User: The target is a CMP/dCMP-type deaminase domain-containing protein from unclassified Candidatus Bathyarchaeota, and the binder is a 66-residue minibinder.

Target sequence: MTQHEEFIRICHQLAIEAGKNGDHPFGAVLVVDDKILMKAKNTVNTDKDQTRHAELNLVVASQRAYPPDLIKNSTLYASTAPCLMCTAAMWSAGIRRIVYSVTYETFAKKIPGKYRYIKCGEVYSQLGTEAEITEGVLEEEGLRVYDYWPKK

Starting design: SNFTMEELLRKLAFAIEKYQKYVEQLEEVERNDPGDEKRKKYLRRVIAYYSDSIEQFQRKIAEKLQ

A model of the two together, with the target as the first chain:
Amino acid sequence: MTQHEEFIRICHQLAIEAGKNGDHPFGAVLVVDDKILMKAKNTVNTDKDQTRHAELNLVVASQRAYPPDLIKNSTLYASTAPCLMCTAAMWSAGIRRIVYSVTYETFAKKIPGKYRYIKCGEVYSQLGTEAEITEGVLEEEGLRVYDYWPKK
Amino acid sequence: SNFTMEELLRKLAFAIEKYQKYVEQLEEVERNDPGDEKRKKYLRRVIAYYSDSIEQFQRKIAEKLQ
């Protein structure tokens, strides 16, 4: 089991917790030197705020709790490919290492929607920023979190 | 993790430097603005992070010397 897989499984657990709370099943963690600095999950329904994605909650909370040099040295892990809003927040906070489980292509087949999606890596590339991005980590396992998508 | 001894020594030295920096900042706040509870709470959290990092890297170094 790789180090990425360990942290991705924690993201999957956070995603399941979000789903059980009636939110969308997405989770994220921020890691520095093999230690979790911060955990977050989707709270859009809990907070009645459509911007409360797991990654955005993570970036906001971690910047309030820790100095920029820790954030810049971190790796962000996510259960699902980050959206454009979350990617911009990650880039703005100086995060340059990203790992996620379920890719947008796979997510869209499971949960269809009418969104144009720009890959996280493409956003960083277009901004002229070098980033280390790993996708698809435990993707098949990660699909199980969507079983907890709340019923409306 | 799979850090080399050189990497562990560098990370330890960095953590000690940061720990000392934030301890000095907390001491300054306690002298100059002791009622600033938000700042003191923030600094204590960052100091705790680097204190734990020092302990972690010392342990990893000890393991490599075994």
């Amino acid at each position: 089991m790789t180090q990425h897989e360990e942290f991705i499984r924690i993201c999957h657990q956070l995603a399941i917790e979000a789903g059980k709370n009636g939110d969308h099943p997405f989770g994220a963690v921020l890691v520095v030197d093999d230690k979790i600095l911060m955990k977050a999950k989707n709270t859009v329904n809990t907070d009645k705020d459509q911007t409360r994605h797991a990654e955005l909650n993570l970036v906001v909370a971690s910047q309030r709790a820790y100095p920029p040099d820790l954030i810049k040295n971190s790796t962000l892990y996510a259960s699902t490919a980050p959206c454009l809003m979350c990617t911009a927040a990650m880039w703005s906070a100086g995060i340059r290492r990203i790992v996620y489980s379920v890719t947008y292509e796979t997510f869209a087949k499971k949960i269809p929607g009418k969104y144009r999606y720009i890959k996280c890596g493409e956003v960083y590339s277009q901004l002229g920023t070098e980033a280390e991005i790993t996708e698809g980590v435990l993707e098949e396992e990660g699909l199980r979190v969507y079983d907890y998508w709340p019923k409306k | 993790s799979n850090f080399t001894m050189e990497e562990l020594l560098r990370k330890l030295a960095f953590a000690i430097e940061k720990y000392q920096k934030y301890v000095e900042q907390l001491e300054e706040v306690e002298r100059n603005d002791p009622g600033d509870e938000k700042r003191k709470k923030y600094l204590r959290r960052v100091i705790a992070y680097y204190s734990d990092s020092i302990e972690q890297f010392q342990r990893k170094i000890a393991e490599k010397l075994q």

How does the binder sit?

Advisor: Its second helix provides most of the interface. Binder Tyr42, Arg45 and Val46 gather around target Ala65, Tyr66 and Pro67. Binder Tyr49 lies against target Lys35, Leu37 and Leu70, while binder Asp52 and Ser53 make polar contacts with that lysine. From the first helix, Lys11 and Lys18 form salt bridges with target Asp33 and Asp69, respectively.

All structures and shifts in binding here come from computation, not measurement. Each variant is compared with its parent, the best design up to that point.

User: What does Ser1→Asn + Lys18→Tyr do to the binder?

Advisor: It ranks worse, so the starting design remains the parent. Ser1, at the binder's tip, hydrogen-bonds to target Asp34, and Lys18 pairs with target Asp69. Tyrosine cannot supply that positive charge, which may matter, but the variant has no reliable placement from which to read new contacts.

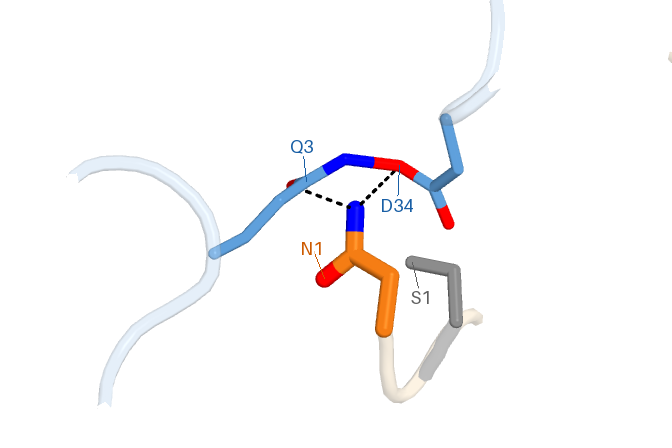
Ser1→Asn is shown near target Gln3 and Asp34, with the old side chain gray, the new one orange and target residues blue. Here and below, any dashes link polar atoms that lie close in one sampled model; the discussion ignores those that don't recur across predictions.

User: What about Phe3→Trp + Lys60→Arg?

Advisor: This variant is predicted to bind far better and becomes the parent. In the binder's opening loop, Phe3 only grazes target Asp33 and Asp34, whereas the larger tryptophan rests against both. On the second helix, Lys60 has no lasting partner, but arginine forms a salt bridge with target Asp34. Both substitutions plausibly improve the fit to this acidic loop, though their shares cannot be separated. Elsewhere, binder Tyr49 gains contact with target Val32, and binder Lys11 stops packing against target Asp33.

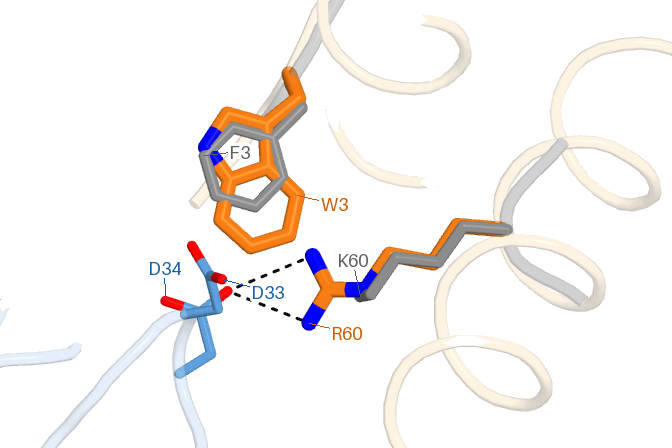
Phe3→Trp + Lys60→Arg is shown with target Asp33 and Asp34.

User: How does Ser1→Arg + Tyr49→Leu + Asp52→Glu fare?

Advisor: It ranks far lower. In the parent, Ser1 hydrogen-bonds to target Gln3 and Asp34, Tyr49 covers a largely hydrophobic patch, and Asp52 pairs with target Lys35. Leucine may cover too little of the patch, but the variant's position is too uncertain to show this.

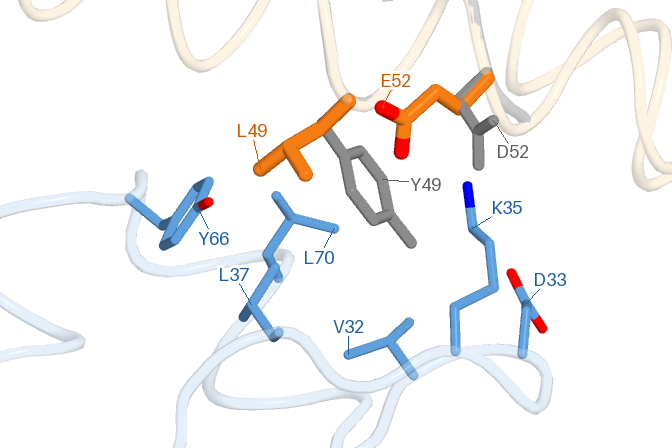
Tyr49→Leu + Asp52→Glu is overlaid on the parent's pose, near target Val32, Lys35, Leu37 and Leu70.

User: And Arg45→Leu + Arg60→Tyr?

Advisor: The pair is expected to reduce affinity greatly. Binder Arg45 hydrogen-bonds to the backbone of target Ala65 and leans on target Tyr66, while binder Arg60 pairs with target Asp34. No dependable arrangement emerges, perhaps because leucine's side chain cannot donate a hydrogen bond and tyrosine lacks the charge.

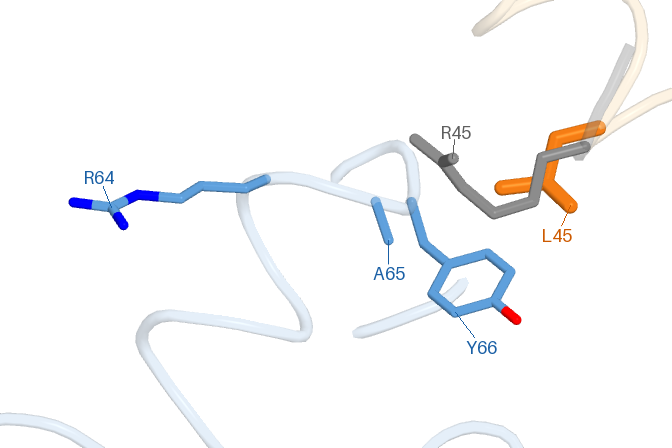
Arg45→Leu appears beside target Arg64, Ala65 and Tyr66.

User: What happens with Tyr50→Met + Arg60→Tyr?

Advisor: It ranks far worse. Midway along the second helix, methionine touches target Leu70 just as Tyr50 does, but Tyr60 finds nothing to replace the salt bridge to target Asp34. That loss is the visible suspect, although removing the ring at binder position 50 could also contribute.

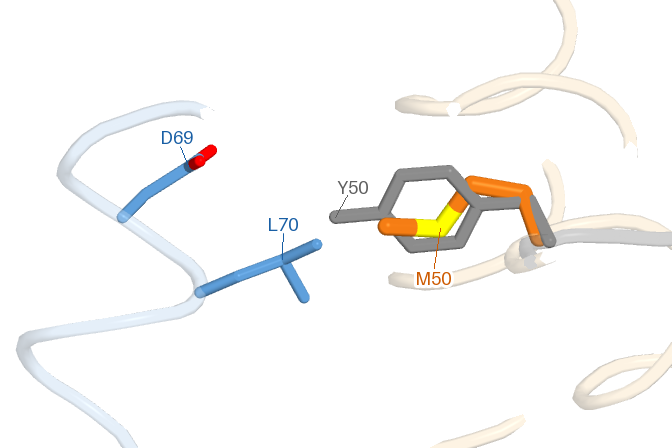
Tyr50→Met is drawn with target Asp69 and Leu70.

User: How about Arg45→Trp + Val46→Met?

Advisor: The variant is predicted to bind far worse. The parent's Arg45 holds the backbone of target Ala65, and its Val46 sits against target Pro67. A rigid indole and a longer neighbor may fit this surface poorly, but without a trustworthy pose that remains an inference.

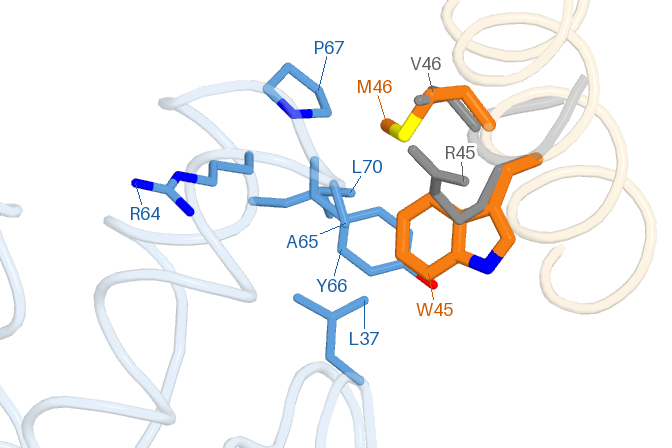
Arg45→Trp + Val46→Met is laid onto the parent's pose beside target Ala65, Tyr66 and Pro67.

User: What comes of Tyr49→Ile + Asp52→Trp + Phe57→Lys?

Advisor: It ranks lower. Ile49 keeps the packing against target Lys35, Leu37 and Leu70, but loses target Val32 and the backbone hydrogen bond with Lys35. Trp52 trades a salt bridge with that lysine for packing and a hydrogen bond to the backbone of target Asp33. Lys57 forms a salt bridge with the same aspartate, where phenylalanine simply rests against it.

The binder's first helix also gains contact with target Asp69, while its Ser1 loses hydrogen bonds to target Gln3 and Asp34. The new contacts apparently fail to repay the losses.

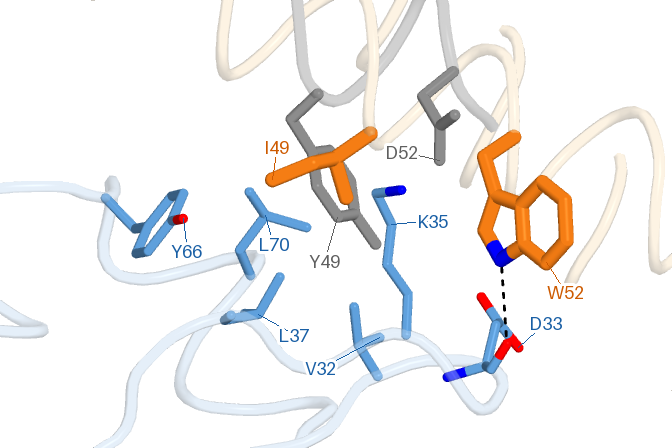
Tyr49→Ile + Asp52→Trp is shown among target Val32, Asp33, Lys35, Leu37 and Leu70.

User: What does Glu63→Arg do?

Advisor: Predicted affinity is essentially unchanged, and the parent stays. Neither side chain, near the end of the second helix, steadily reaches the target, which may be why reversing the charge matters little. Binder Ser1 loses its backbone hydrogen bond with target Gln3 at no evident cost.

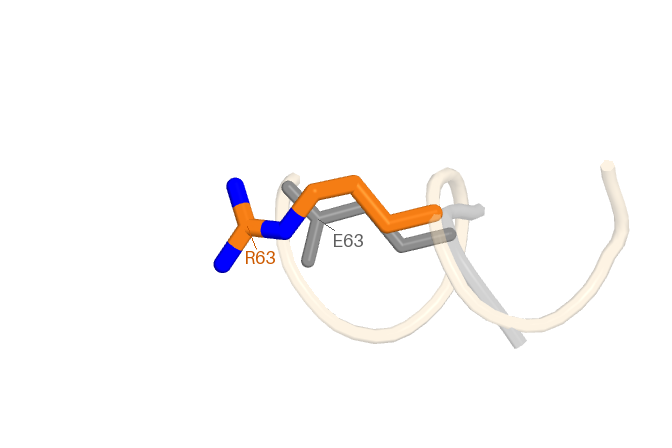
Glu63→Arg is shown with no target residue near enough to draw.

User: And Tyr42→Trp + Ser53→Ala + Arg60→Gln?

Advisor: Together they are expected to reduce affinity. Trp42 keeps tyrosine's contacts with target Ala65 and Tyr66, adds target Pro67, and hydrogen-bonds to the target backbone at Arg64 and Ala65. However, Ala53 gives up the hydrogen bond to target Lys35, and Gln60 the salt bridge to target Asp34. Binder Tyr50 and Gln56 also lose their packing against target Leu70 and Lys35. These losses seem to outweigh any local gain.

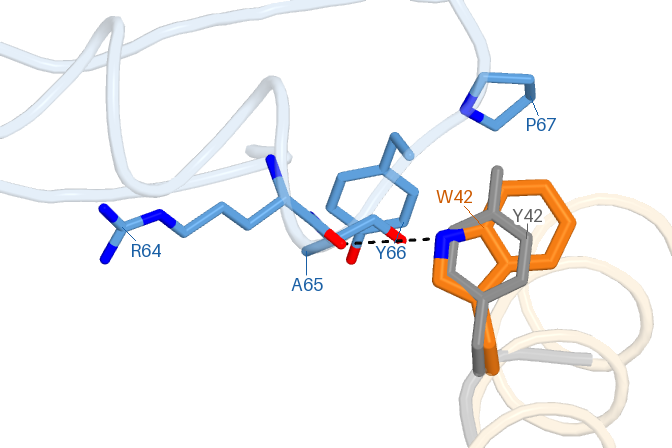
Tyr42→Trp appears with target Arg64, Ala65, Tyr66 and Pro67.

User: Where does Lys18→His + Tyr50→Lys + Arg60→Asn land?

Advisor: It ranks far lower. The original residues engage target Asp69, Leu70 and Asp34, respectively. None of the replacements holds a stable contact, and the binder sits differently. Removing salt bridges while putting a charge where a ring meets leucine plausibly undermines the parent's arrangement.

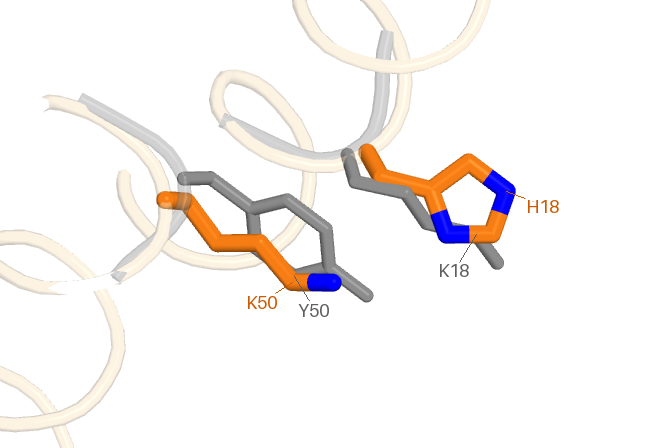
Tyr50→Lys + Lys18→His is shown with the parent laid onto the variant's pose and no target residue within drawing range.

User: What about Tyr42→Lys alone?

Advisor: That substitution is predicted to make binding far worse. The parent's ring lies against target Ala65 and Tyr66, and with lysine the binder cannot be placed reliably. A flexible, charged chain is probably a poor substitute for a broad aromatic face here.

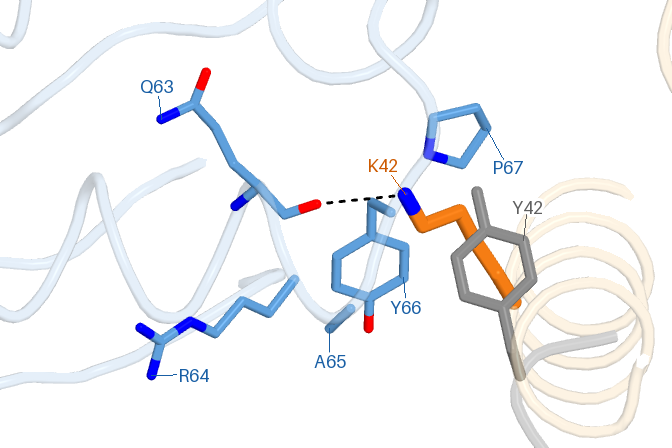
Tyr42→Lys is drawn beside the target stretch from Gln63 to Pro67.

User: How does Lys18→Arg + Val46→Ala + Phe57→Tyr compare?

Advisor: It ranks far worse. In the parent these positions meet target Asp69, Pro67 and Asp33, respectively. Arginine preserves the charge, alanine shrinks a packing group, and tyrosine adds a hydroxyl. The changes look modest, but the modelled complex is too uncertain to reveal which one matters.

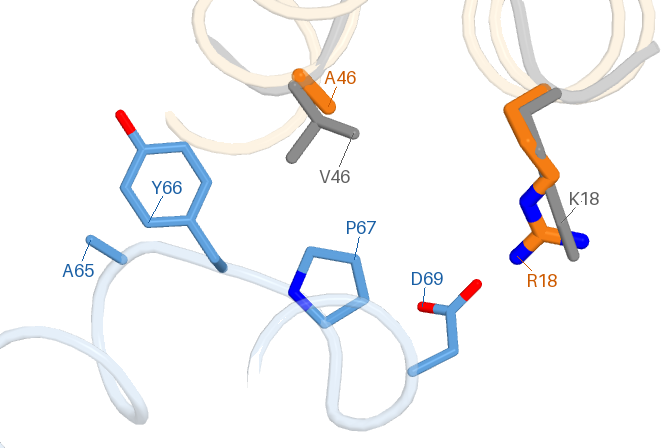
Val46→Ala + Lys18→Arg is superimposed on the parent's pose near target Tyr66, Pro67 and Asp69.

User: And Arg45→Ile by itself?

Advisor: It is expected to reduce affinity sharply. Isoleucine's short, branched side chain cannot reproduce arginine's hydrogen bond to the backbone of target Ala65, and may not lie along target Tyr66 as well. Its own contacts are unresolved, but this isolated change suggests that hydrophobic bulk is not enough at binder position 45.

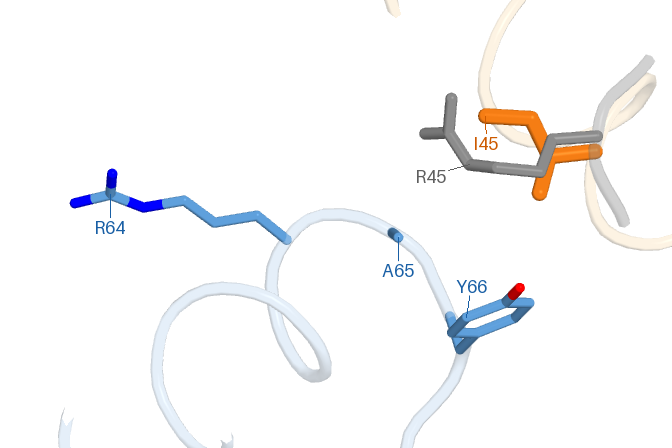
Arg45→Ile is shown next to target Arg64, Ala65 and Tyr66.

User: What is predicted for Ser1→Asp + Tyr42→Met + Gln56→Arg?

Advisor: This variant ranks far lower, with no convincing placement. Asp1 would put a negative charge where serine bonds to target Asp34, and Met42 removes the ring beside target Ala65 and Tyr66. Gln56 bonds to the backbone of target Asp33 and touches target Lys35, which might repel an arginine. Any of these could contribute.

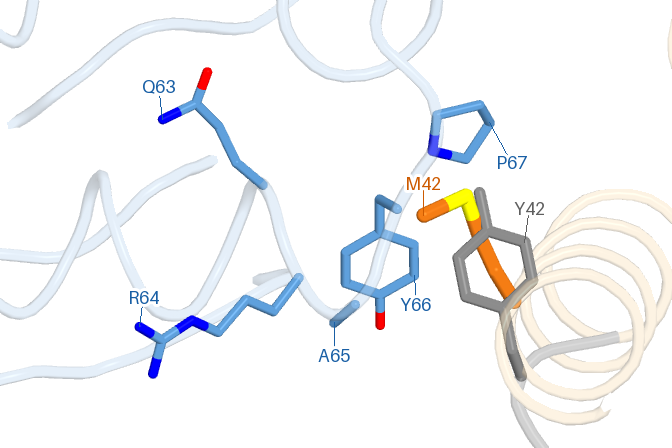
Tyr42→Met appears alongside target residues Gln63 through Pro67.

User: How about Arg45→Leu + Val46→Phe + Phe57→Leu?

Advisor: It is predicted to bind far worse. Leu45 again removes the group that bonds to target Ala65, Phe46 may crowd target Pro67, and Leu57 takes away the ring beside target Asp33. The new contacts cannot be established, but the outcome matches the other variants lacking binder Arg45.

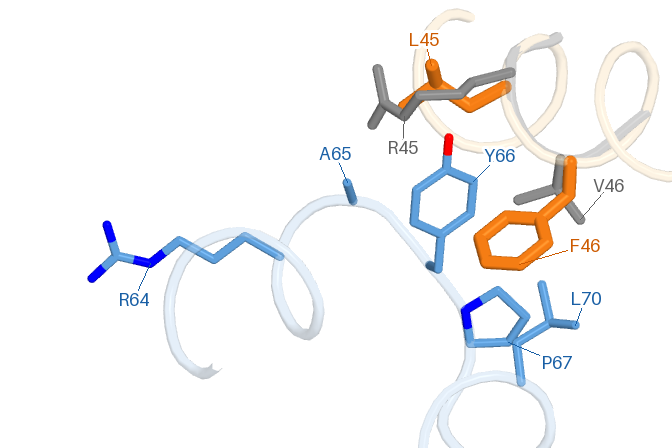
Arg45→Leu + Val46→Phe is overlaid on the parent's pose by target Ala65, Tyr66, Pro67 and Leu70.

User: What does Phe57→Tyr do on its own?

Advisor: It ranks worse. Phenylalanine's packing against target Asp33 gives way to a hydrogen bond, and binder Ser1 loses its backbone bond with target Gln3. A hydroxyl and a carboxylate both shed water to pair, so the new bond may be worth less than the packing it replaces.

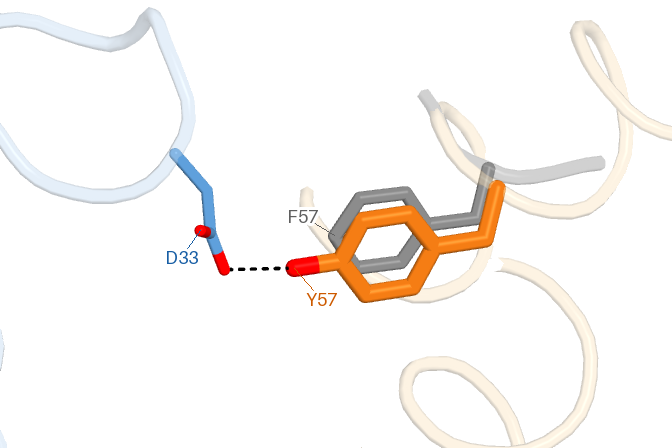
Phe57→Tyr is drawn with target Asp33.

User: And Glu24→Ala + Tyr49→Trp + Gln56→Met?

Advisor: This combination is expected to enhance affinity, and all three substitutions pass into the new parent. Trp49 retains tyrosine's contacts with target Val32, Lys35, Leu37 and Leu70, including the backbone hydrogen bond, and also reaches target Ile36. Met56 stays against target Lys35 but drops glutamine's bond to the backbone of target Asp33. Position 24, on the binder's first helix, has no persistent target contact either way. Wider coverage by tryptophan is a plausible explanation, though no variant isolates it.

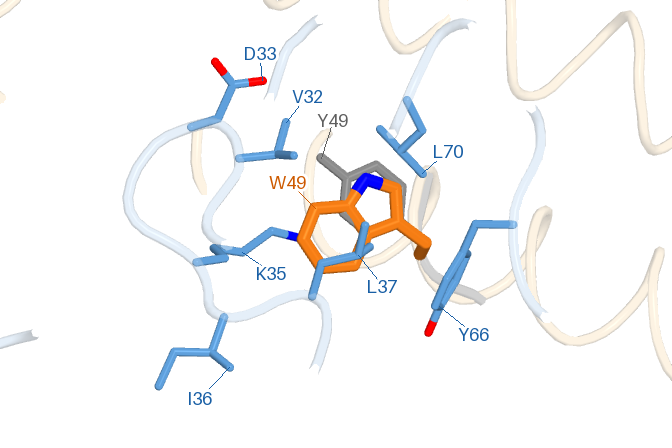
Tyr49→Trp is shown among target Val32, Lys35, Ile36, Leu37 and Leu70.

User: What happens with Phe14→Val?

Advisor: It ranks higher and is carried forward. Neither residue at this first-helix position makes sustained contact with the target, so the contacts do not explain the gain.

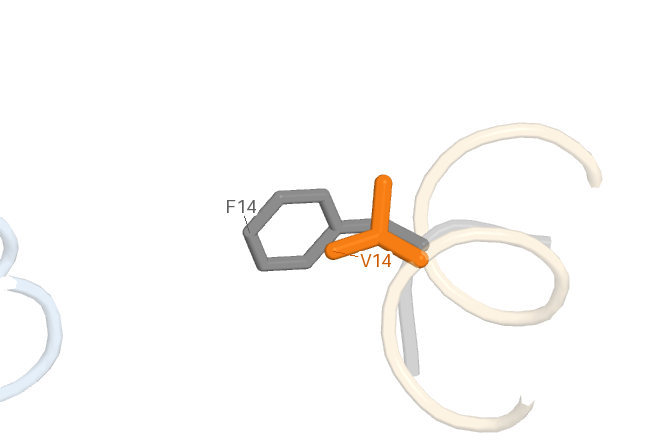
Phe14→Val is shown with no target residue close enough to include.

User: Which design ranks best overall?

Advisor: The one carrying Phe3→Trp + Phe14→Val + Glu24→Ala + Tyr49→Trp + Gln56→Met + Lys60→Arg. It is predicted to bind far better than the starting design, and its interface is modelled with confidence.

Final design: SNWTMEELLRKLAVAIEKYQKYVAQLEEVERNDPGDEKRKKYLRRVIAWYSDSIEMFQRRIAEKLQ

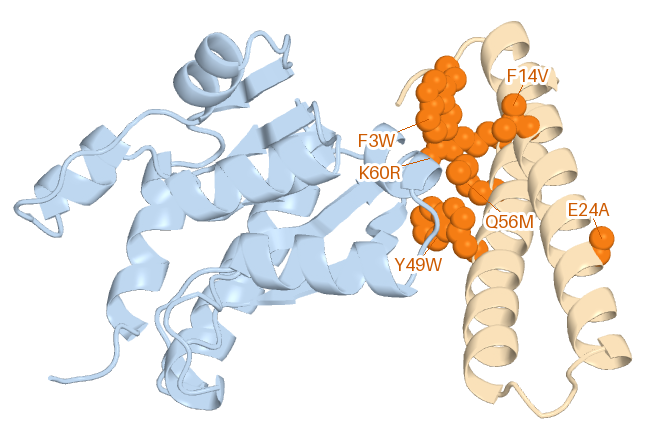
The whole final complex has the target in pale blue and the binder in pale orange, with side chains that differ from the start as orange spheres.

User: What does this target want from a binder?

Advisor: The predictions favor engaging three neighboring areas. At the target's acidic Asp33 and Asp34 loop, they favor packing from binder Trp3, Met56 and Phe57, positive charges from binder Lys11 and Arg60, and hydrogen bonding from binder Ser1.

Over target Val32, Lys35, Ile36, Leu37 and Leu70, they favor a large aromatic at binder position 49, with Tyr50 alongside and binder Asp52 and Ser53 meeting the lysine's polar needs.

Around target Ala65, Tyr66 and Pro67, they favor a ring at binder position 42, arginine at 45 and compact valine at 46. Binder Tyr22 also covers the proline, and binder Lys18 pairs with nearby target Asp69.

The clearest binder substitutions to avoid are Tyr42→Lys, Arg45→Ile and Phe57→Tyr, since each ranks lower alone. Replacing Arg60 or Val46, or putting a smaller aliphatic residue at 49, also accompanies weaker predicted binding, though only in combinations. An added hydrogen bond or salt bridge does not guarantee a higher rank when existing contacts are given up for it.